# Substitutions in a minibinder against Cas2

The target is the CRISPR-associated endoribonuclease Cas2 from Methanomicrobiales.

Target sequence: MYVIIVYDINVDRVSKVCNFLRRYLTRVQNSVFEGEITDKQYAEIEYGLKHIIKKDEDSIRWYSFRMQDQVKVSSLGVEKADLCNII

Starting binder sequence: NNAWEKAKKKRKKAAKFMLKMNDKQIKFHKKEGASKKLIKELKDAKKTVKKLADTYVKTGDKKALIDALAKEANKQKNSYVKALFEVTIDLAKQ

Co-folded model of the target and the binder:
């Protein structure tokens, strides 16, 4: 699957998030990662992010693309309803 | 008006990045064997993003850009085309 991750993380944790995501994905902007990953890697990323972030301070949104499925939009932390739609 | 020109240069850079990310999404769908119809729809959506981004570069109105992108996203029945606009909104908010 192909993923794009966009995030807004408190300065206290942003380096840890970046160092973690670099193991799986390419950083294309300060707060944007993208790349092709497996289902196992997706599960590893989700698990790791859940253990790094503070849900009441941090925000992560990612898009997962597959040809057999619709686009999956997922988020952790603070969510803006106008940005997150599951079709 | 040096501050305005510096801000416009930053907006131009942001616009180029939005289009680059649209191209990456289209490239992935081509690689995975997407239909000619879907690829055309994604390319047409990118043309719309380019028009809106060019206006944003000229005007500096980020809210108008985001509102217009959201309006386009809400018109879409195809989730891949909708996601092209939604990703672009998230990039614009950076």

All structures and binding effects here are model predictions, so experiments might show something different.

## Step 1: Lys31Asp

Lys31, in the binder's first helix, forms a salt bridge with target Glu36. Replacing it with aspartate leaves the modelled interaction about as strong as before, and the starting design remains the incumbent.

Asp31 has no lasting contact with the target, and binder Phe28 also loses touch with Glu36. Since even a charge reversal is tolerated, this salt bridge probably contributes little.

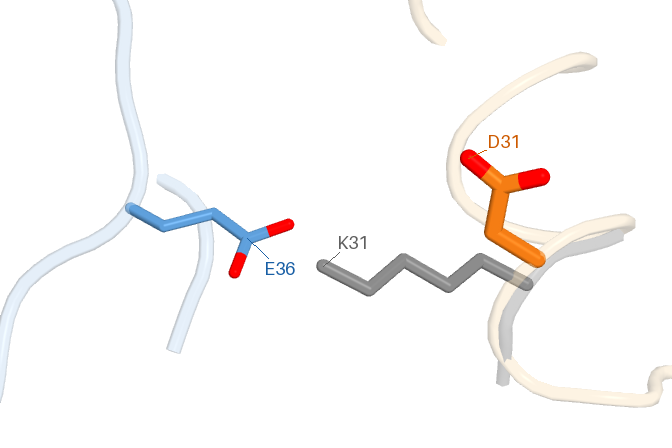
Lys31Asp beside target Glu36, with the old side chain in gray, the new one in orange and target residues in blue. Each close-up shows one of several predicted models, with close polar atoms joined by dashes; the description keeps to bonds found in a majority of the models.

## Step 2: Lys31Arg + Tyr80Asp

Binder Lys31 pairs with target Glu36. Tyr80, in the fourth helix, lies against target Phe65, Arg66 and Val71 and hydrogen-bonds to the backbone of Arg66 and Asp69. The variant is predicted to bind far more tightly and becomes the incumbent.

Arg31 keeps the salt bridge. Asp80 touches target Asp69 and hydrogen-bonds to the backbone of Val71, while binder Phe28 reaches target Arg66. Removing the bulky ring may let the binder settle better against this loop, though the gain cannot be assigned to either substitution alone.

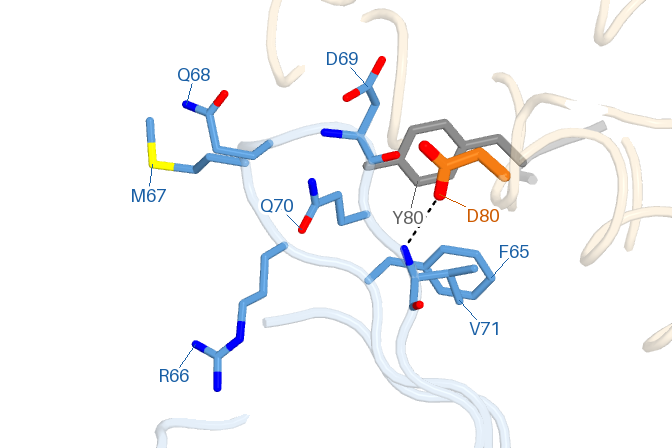
Tyr80Asp and the target stretch from Phe65 to Val71.

## Step 3: Lys24Glu + Asn78Tyr

Lys24, in the binder's first helix, makes a salt bridge with target Glu34, whereas the loop residue Asn78 has no regular partner. By the score, the pair is inferior to the incumbent.

Glu24 puts a negative charge beside Glu34. Tyr78 and binder Ser79 pick up contacts with target Asp69, but Asp80 loses its backbone hydrogen bond. Turning attraction into repulsion is a plausible cause, with the loop change also a candidate.

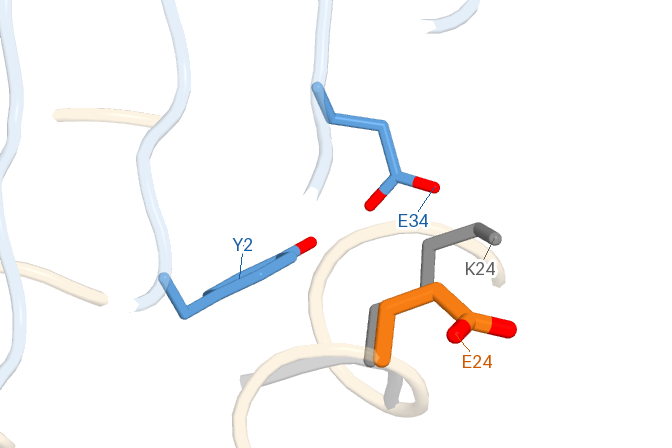
Lys24Glu with target Tyr2 and Glu34.

## Step 4: Phe17Leu + Phe28Tyr + Arg31Lys

Along the binder's first helix, Phe17 touches target Val28 and Gln29, Phe28 rests against target Tyr2, Phe65 and Arg66, and Arg31 pairs with target Glu36. With these substitutions the modelled interaction gets weaker, so they are dropped.

Leu17 and Lys31 keep their predecessors' partners. Tyr28 touches Tyr2 and Glu36 but leaves Phe65 and Arg66, and binder Ala83 also loses Phe65. The added hydroxyl may draw the ring away from a favorable nonpolar surface, although its effect is not isolated.

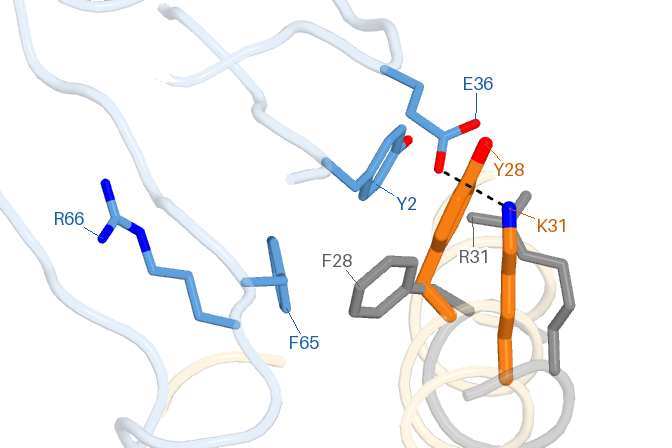
Phe28Tyr + Arg31Lys with target Tyr2, Glu36, Phe65 and Arg66.

## Step 5: Glu86Asn + Leu91Tyr

In the binder's fourth helix, Glu86 lies against target Tyr63 and Leu91 against target Val32. This variant is predicted to bind more weakly than the incumbent.

The shorter Asn86 trades Tyr63 for target Ile86. Tyr91 keeps Val32 and extends to target Ile4, which binder Met21 no longer touches. The large ring may compete for occupied space, or the lost Tyr63 contact may matter. New contacts from binder Gln94 to target Gln29 and Ser31 do not make up the difference.

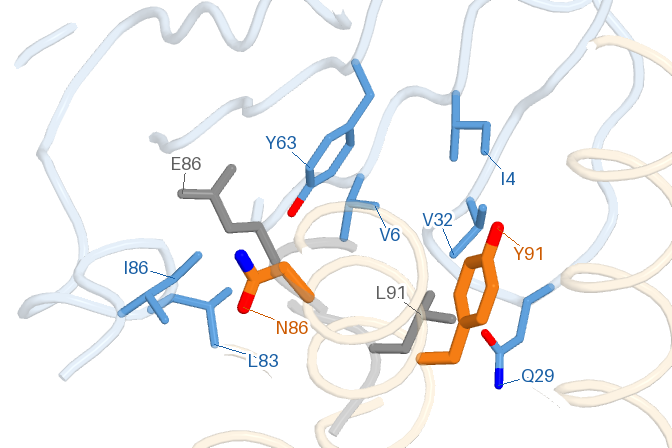
Glu86Asn + Leu91Tyr amid target residues including Ile4, Val32, Tyr63 and Ile86.

## Step 6: Phe17Gln + Phe28Met + Glu32Tyr

Binder Phe17 covers target Val28 and Gln29, Phe28 meets target Tyr2, Phe65 and Arg66, and Glu32 touches target Met67. The modelled interaction becomes far weaker, and the variant is set aside.

The binder cannot be placed reliably, so its new contacts are unknown. Removing both phenylalanine rings may strip too much nonpolar surface from the first helix, but Tyr32 could also contribute.

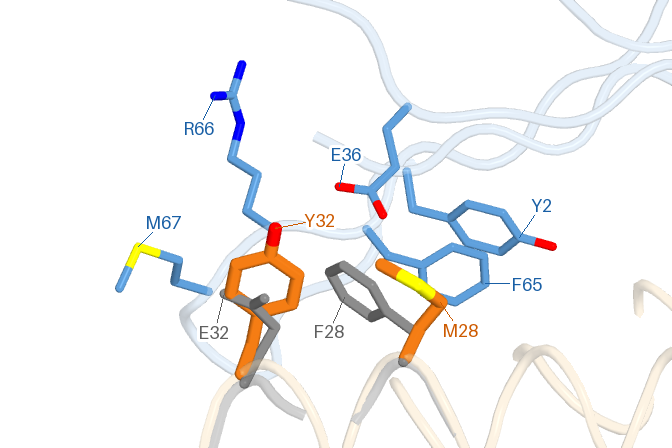
Phe28Met + Glu32Tyr laid onto the incumbent's pose, with target Tyr2, Glu36, Phe65, Arg66 and Met67.

## Step 7: Leu38Asn

Leu38, in the binder's second helix, has no persistent contact with the target. Asparagine here proves inferior by the score.

Asn38 makes no contact either, yet binder Ala83 loses touch with target Phe65. The effect is probably indirect: asparagine is more polar and favors helices less than leucine does, and may disturb how the binder's helices sit together.

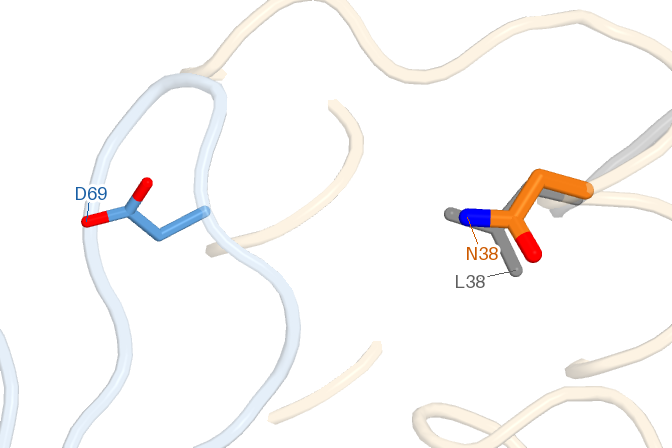
Leu38Asn with target Asp69.

## Step 8: Phe17Met + Lys63Ile + Asp80Met

Binder Phe17 touches target Val28 and Gln29, and Lys63, in the third helix, has no target partner. Asp80 meets target Asp69 and the backbone of Val71. Predicted binding is weaker, and the incumbent stays.

Met17 retains only Val28, and Ile63 stays off the interface. Met80 spreads across target Phe65 and the loop from Gln68 to Val71, but gives up the hydrogen bond. Broader contact need not mean a better fit; this loop may prefer a small polar neighbor, though the other substitutions cloud that reading.

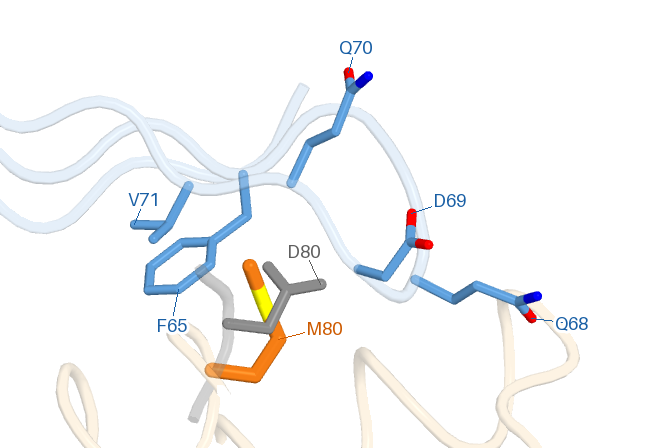
Asp80Met with target Phe65, Gln68, Asp69, Gln70 and Val71.

## Step 9: Asp90Gln

Asp90, in the binder's fourth helix, touches target Val6, hydrogen-bonds to Tyr63 and forms a salt bridge with Arg61. The modelled interaction weakens when glutamine takes its place.

Gln90 touches target Val6 and Leu83 but makes neither polar link. This single substitution suggests that a short, negatively charged side chain suits the site, where it can serve both the arginine and the tyrosine.

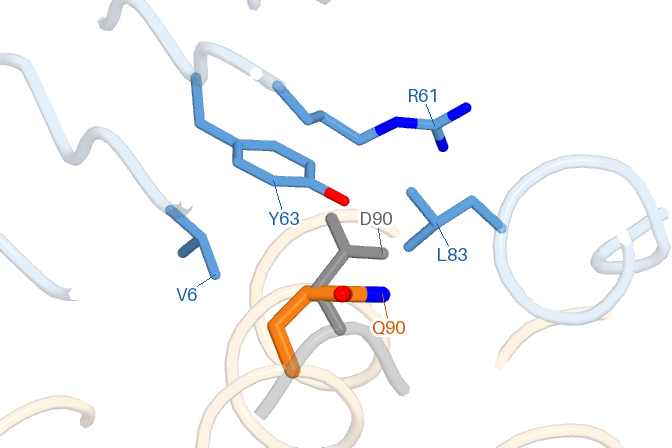
Asp90Gln with target Val6, Arg61, Tyr63 and Leu83.

## Step 10: Leu91Ile

Binder Leu91 rests against target Val32. Its isomer isoleucine is roughly level with it by the score and is not adopted.

Ile91 has no consistent target contact, while binder Phe17 now reaches Val32. The phenylalanine may compensate, or the original contact may simply be minor.

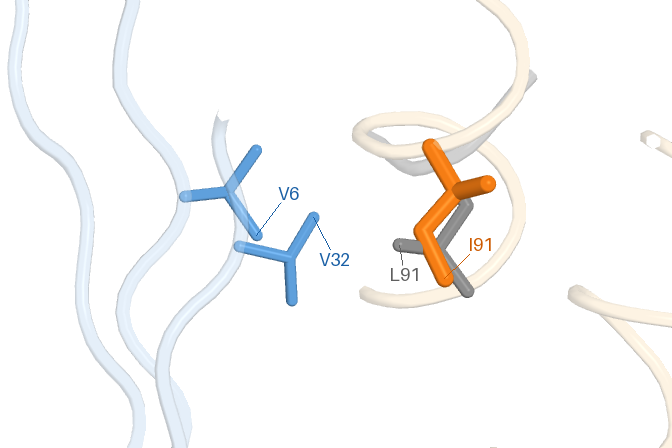
Leu91Ile with target Val6 and Val32.

## Step 11: Lys24Tyr + Leu38Phe + Gln94Ser

Binder Lys24 pairs with target Glu34, Leu38 has no target partner, and the terminal Gln94 touches target Val6 and hydrogen-bonds to Ser31. The combination is predicted to bind far more weakly and is discarded.

No dependable arrangement of the complex emerges. Tyrosine cannot keep the salt bridge, phenylalanine adds bulk to the second helix, and serine shortens the terminal side chain. Any of these might contribute, though the loss of Lys24 also accompanies the decline in step 3.

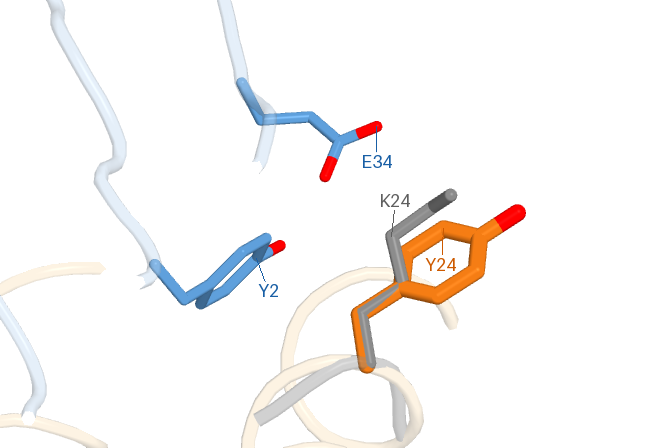
Lys24Tyr superimposed on the incumbent's pose, with target Tyr2 and Glu34.

## Step 12: Val87Lys

Val87, in the binder's fourth helix, sits against Ile4 and Tyr63 on the target's strands. Lysine makes the design far inferior by the score.

The model no longer settles on a trustworthy binding position. A long, charged side chain probably cannot fit this hydrophobic spot without crowding it or burying its charge. That one substitution does so much points to a central role for this position.

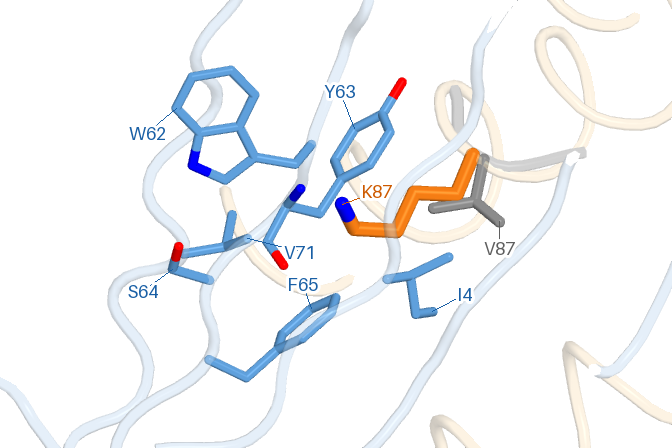
Val87Lys laid onto the incumbent's pose, among target residues including Ile4, Tyr63, Phe65 and Val71.

## Step 13: Asp80Gln + Val87Ile

Binder Asp80 touches target Asp69 and bonds to the backbone of Val71, while Val87 meets target Ile4 and Tyr63. The modelled interaction gets weaker, and neither substitution is kept.

Gln80 touches Val71 and hydrogen-bonds to the backbone of Asp69 instead. Ile87 holds Tyr63 but exchanges Ile4 for Phe65. Both side chains are larger than those they replace, so either may nudge the fourth helix out of a close fit.

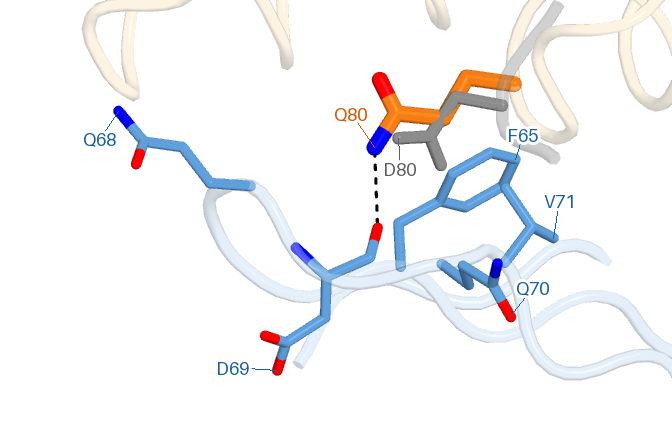
Asp80Gln beside target Phe65 and the loop from Gln68 to Val71.

## Step 14: Phe17Leu

Binder Phe17 lies against target Val28 and Gln29. With leucine as the only change, predicted binding is essentially the same, and the incumbent is retained.

Leu17 keeps Gln29, while binder Met21 takes up contact with Val28. An aromatic ring appears unnecessary here, which suggests that the loss in step 4 owes more to Phe28Tyr, Arg31Lys or the combination.

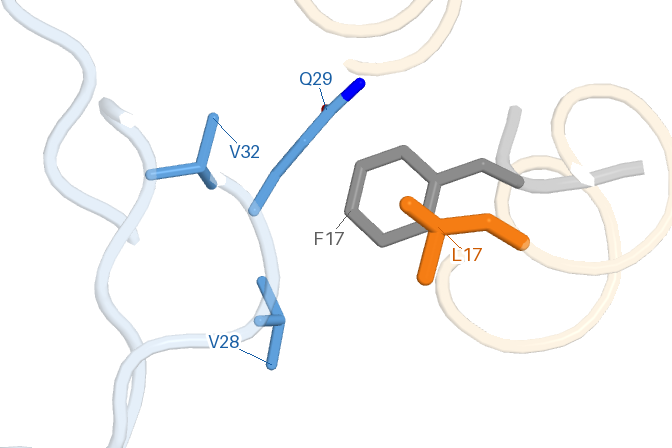
Phe17Leu with target Val28, Gln29 and Val32.

## Step 15: Met21Asn + Leu91Met + Gln94Glu

Met21, in the binder's first helix, touches target Ile4 and Glu34. Leu91 meets target Val32, and Gln94 meets target Val6 and Ser31. Together the substitutions leave the modelled interaction far weaker, and they are rejected.

The complex is too uncertain for contacts to be read. A short, polar asparagine would cover Ile4 poorly, making Met21Asn a reasonable suspect, but the other two changes cannot be excluded.

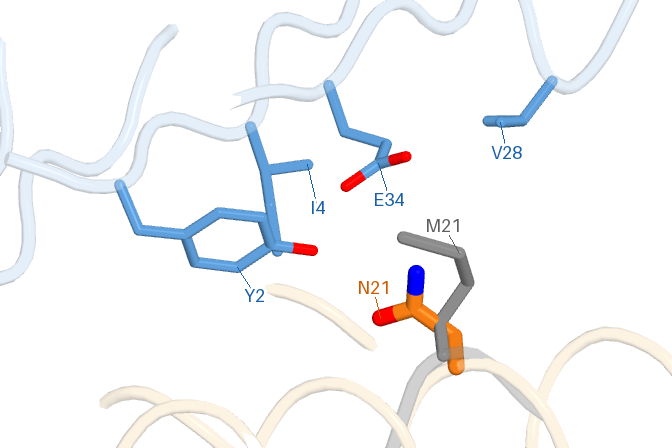
Met21Asn overlaid on the incumbent's pose, with target Tyr2, Ile4, Val28 and Glu34.

## Step 16: Lys93Arg

Lys93, near the end of the binder's fourth helix, only grazes target Leu83 in the incumbent. The arginine variant is far superior by the score and becomes the new incumbent.

Arg93 lies near target Arg61, a pairing of like charges that does not explain the gain. Elsewhere, binder Phe17 reaches target Val32, Ala34 touches target Gln68 and Asn78 hydrogen-bonds to target Asp69, while Asp80 loses its bond to the Val71 backbone. The benefit may come from a shift in how the whole binder sits.

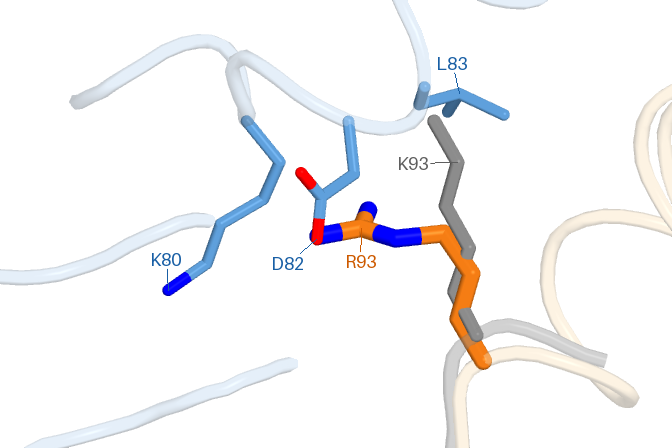
Lys93Arg with target Lys80, Asp82 and Leu83.

## Step 17: Gln25His + Glu86Gln

Gln25, in the binder's first helix, touches target Phe65. Glu86 lies against target Tyr63, with a backbone hydrogen bond to it. This pair is predicted to bind far more weakly, so the incumbent stands.

Both new residues keep those contacts, and Gln86 adds target Ile86. However, binder Met21 and Lys24 lose close packing with target Glu34, and Phe28 leaves Phe65. The histidine ring may displace the first helix, or the charge of Glu86 may matter; the two effects are not separated.

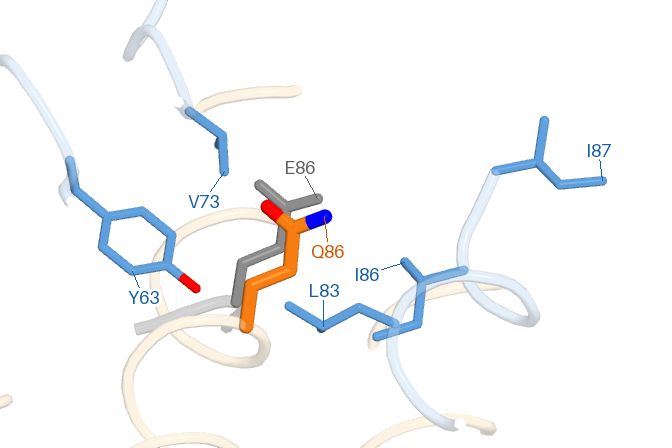
Glu86Gln with target Tyr63, Val73, Leu83, Ile86 and Ile87.

## Step 18: Val49Ala

Val49 lies in the binder's second helix, away from the target. Shortening it to alanine weakens the modelled interaction, and the change is not kept.

Ala49 is also off the interface, but binder Ala34, Ser35 and Leu38 all lose contact with target Gln68. Binder Glu32 regains target Met67 and Asp80 its bond to the Val71 backbone, without offsetting the loss. Altered packing within the binder may shift the turn between its first two helices.

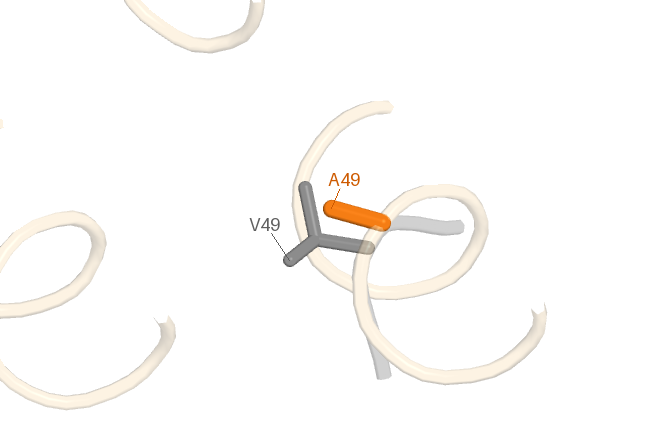
Val49Ala, with no target residue close enough to be drawn.

## Step 19: His29Leu + Val49Ala + Val57Ile

His29, in the binder's first helix, only brushes target Phe65 and Gln68, while Val49 and Val57 in the second helix have no target partners. The variant is predicted to bind more tightly and takes over as the incumbent.

Leu29 rests against target Met67, a good nonpolar match, and Ala49 and Ile57 remain off the interface. Binder Lys24 gains target Tyr2, Phe28 gains Met1 and Gln94 gains Val32, while Ala34 loses Gln68. Since Val49Ala alone is unfavorable, the gain probably comes from Leu29, Ile57 or their interplay with Ala49.

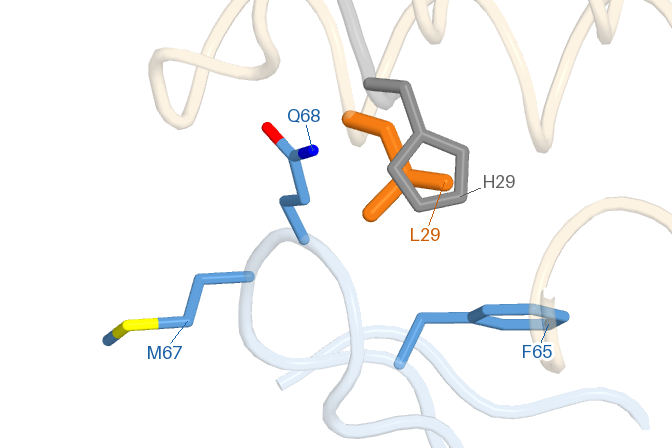
His29Leu with target Phe65, Met67 and Gln68.

## The resulting design

The best design overall comes from step 19 and carries His29Leu + Lys31Arg + Val49Ala + Val57Ile + Tyr80Asp + Lys93Arg. It is predicted to bind far more tightly than the starting design, with a confidently modelled interface in which binder Arg93 forms a salt bridge with target Asp82 and touches Leu83.

Final binder sequence: NNAWEKAKKKRKKAAKFMLKMNDKQIKFLKREGASKKLIKELKDAKKTAKKLADTYIKTGDKKALIDALAKEANKQKNSDVKALFEVTIDLARQ

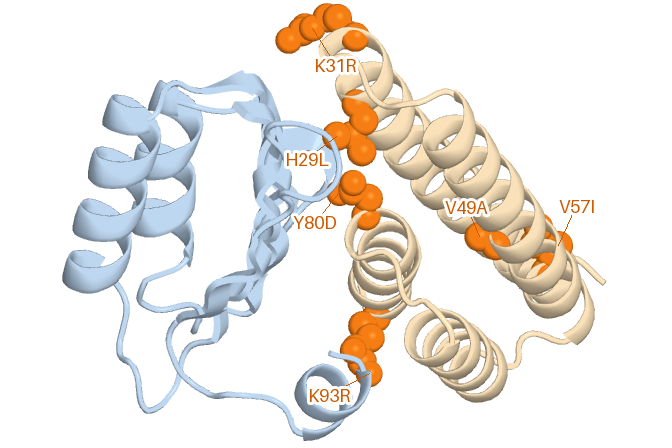
The whole final complex, with the target in pale blue, the binder in pale orange and the side chains that differ from the start as orange spheres.

## What the predictions favor

The predictions favor a binder that covers the target's hydrophobic strand surface with its first and fourth helices. Binder position 87 needs a compact nonpolar residue, such as valine, against target Ile4 and Tyr63. The best design also keeps Met21 over target Ile4, Gln25 and Phe28 by target Phe65, and Leu29 at target Met67, although none of these is tested alone. Binder position 17 accepts phenylalanine or leucine, and position 91 leucine or isoleucine.

Around this core, the clearest preferences are aspartate at binder position 90, for target Arg61 and Tyr63, and arginine at 93, near target Asp82. Combined substitutions also point to Lys24 opposite target Glu34, Glu86 beside target Tyr63, and a short aspartate at 80 against the loop containing target Asp69. The salt bridge from binder position 31 to target Glu36 appears dispensable, at least in the starting design.

The changes to avoid are a buried charge at binder position 87, loss of the negative charge at 90 and, less certainly, removal of the first helix's nonpolar side chains or added bulk at 80. Supporting positions also need care, since Leu38Asn and Val49Ala each weaken predicted binding on their own without touching the target.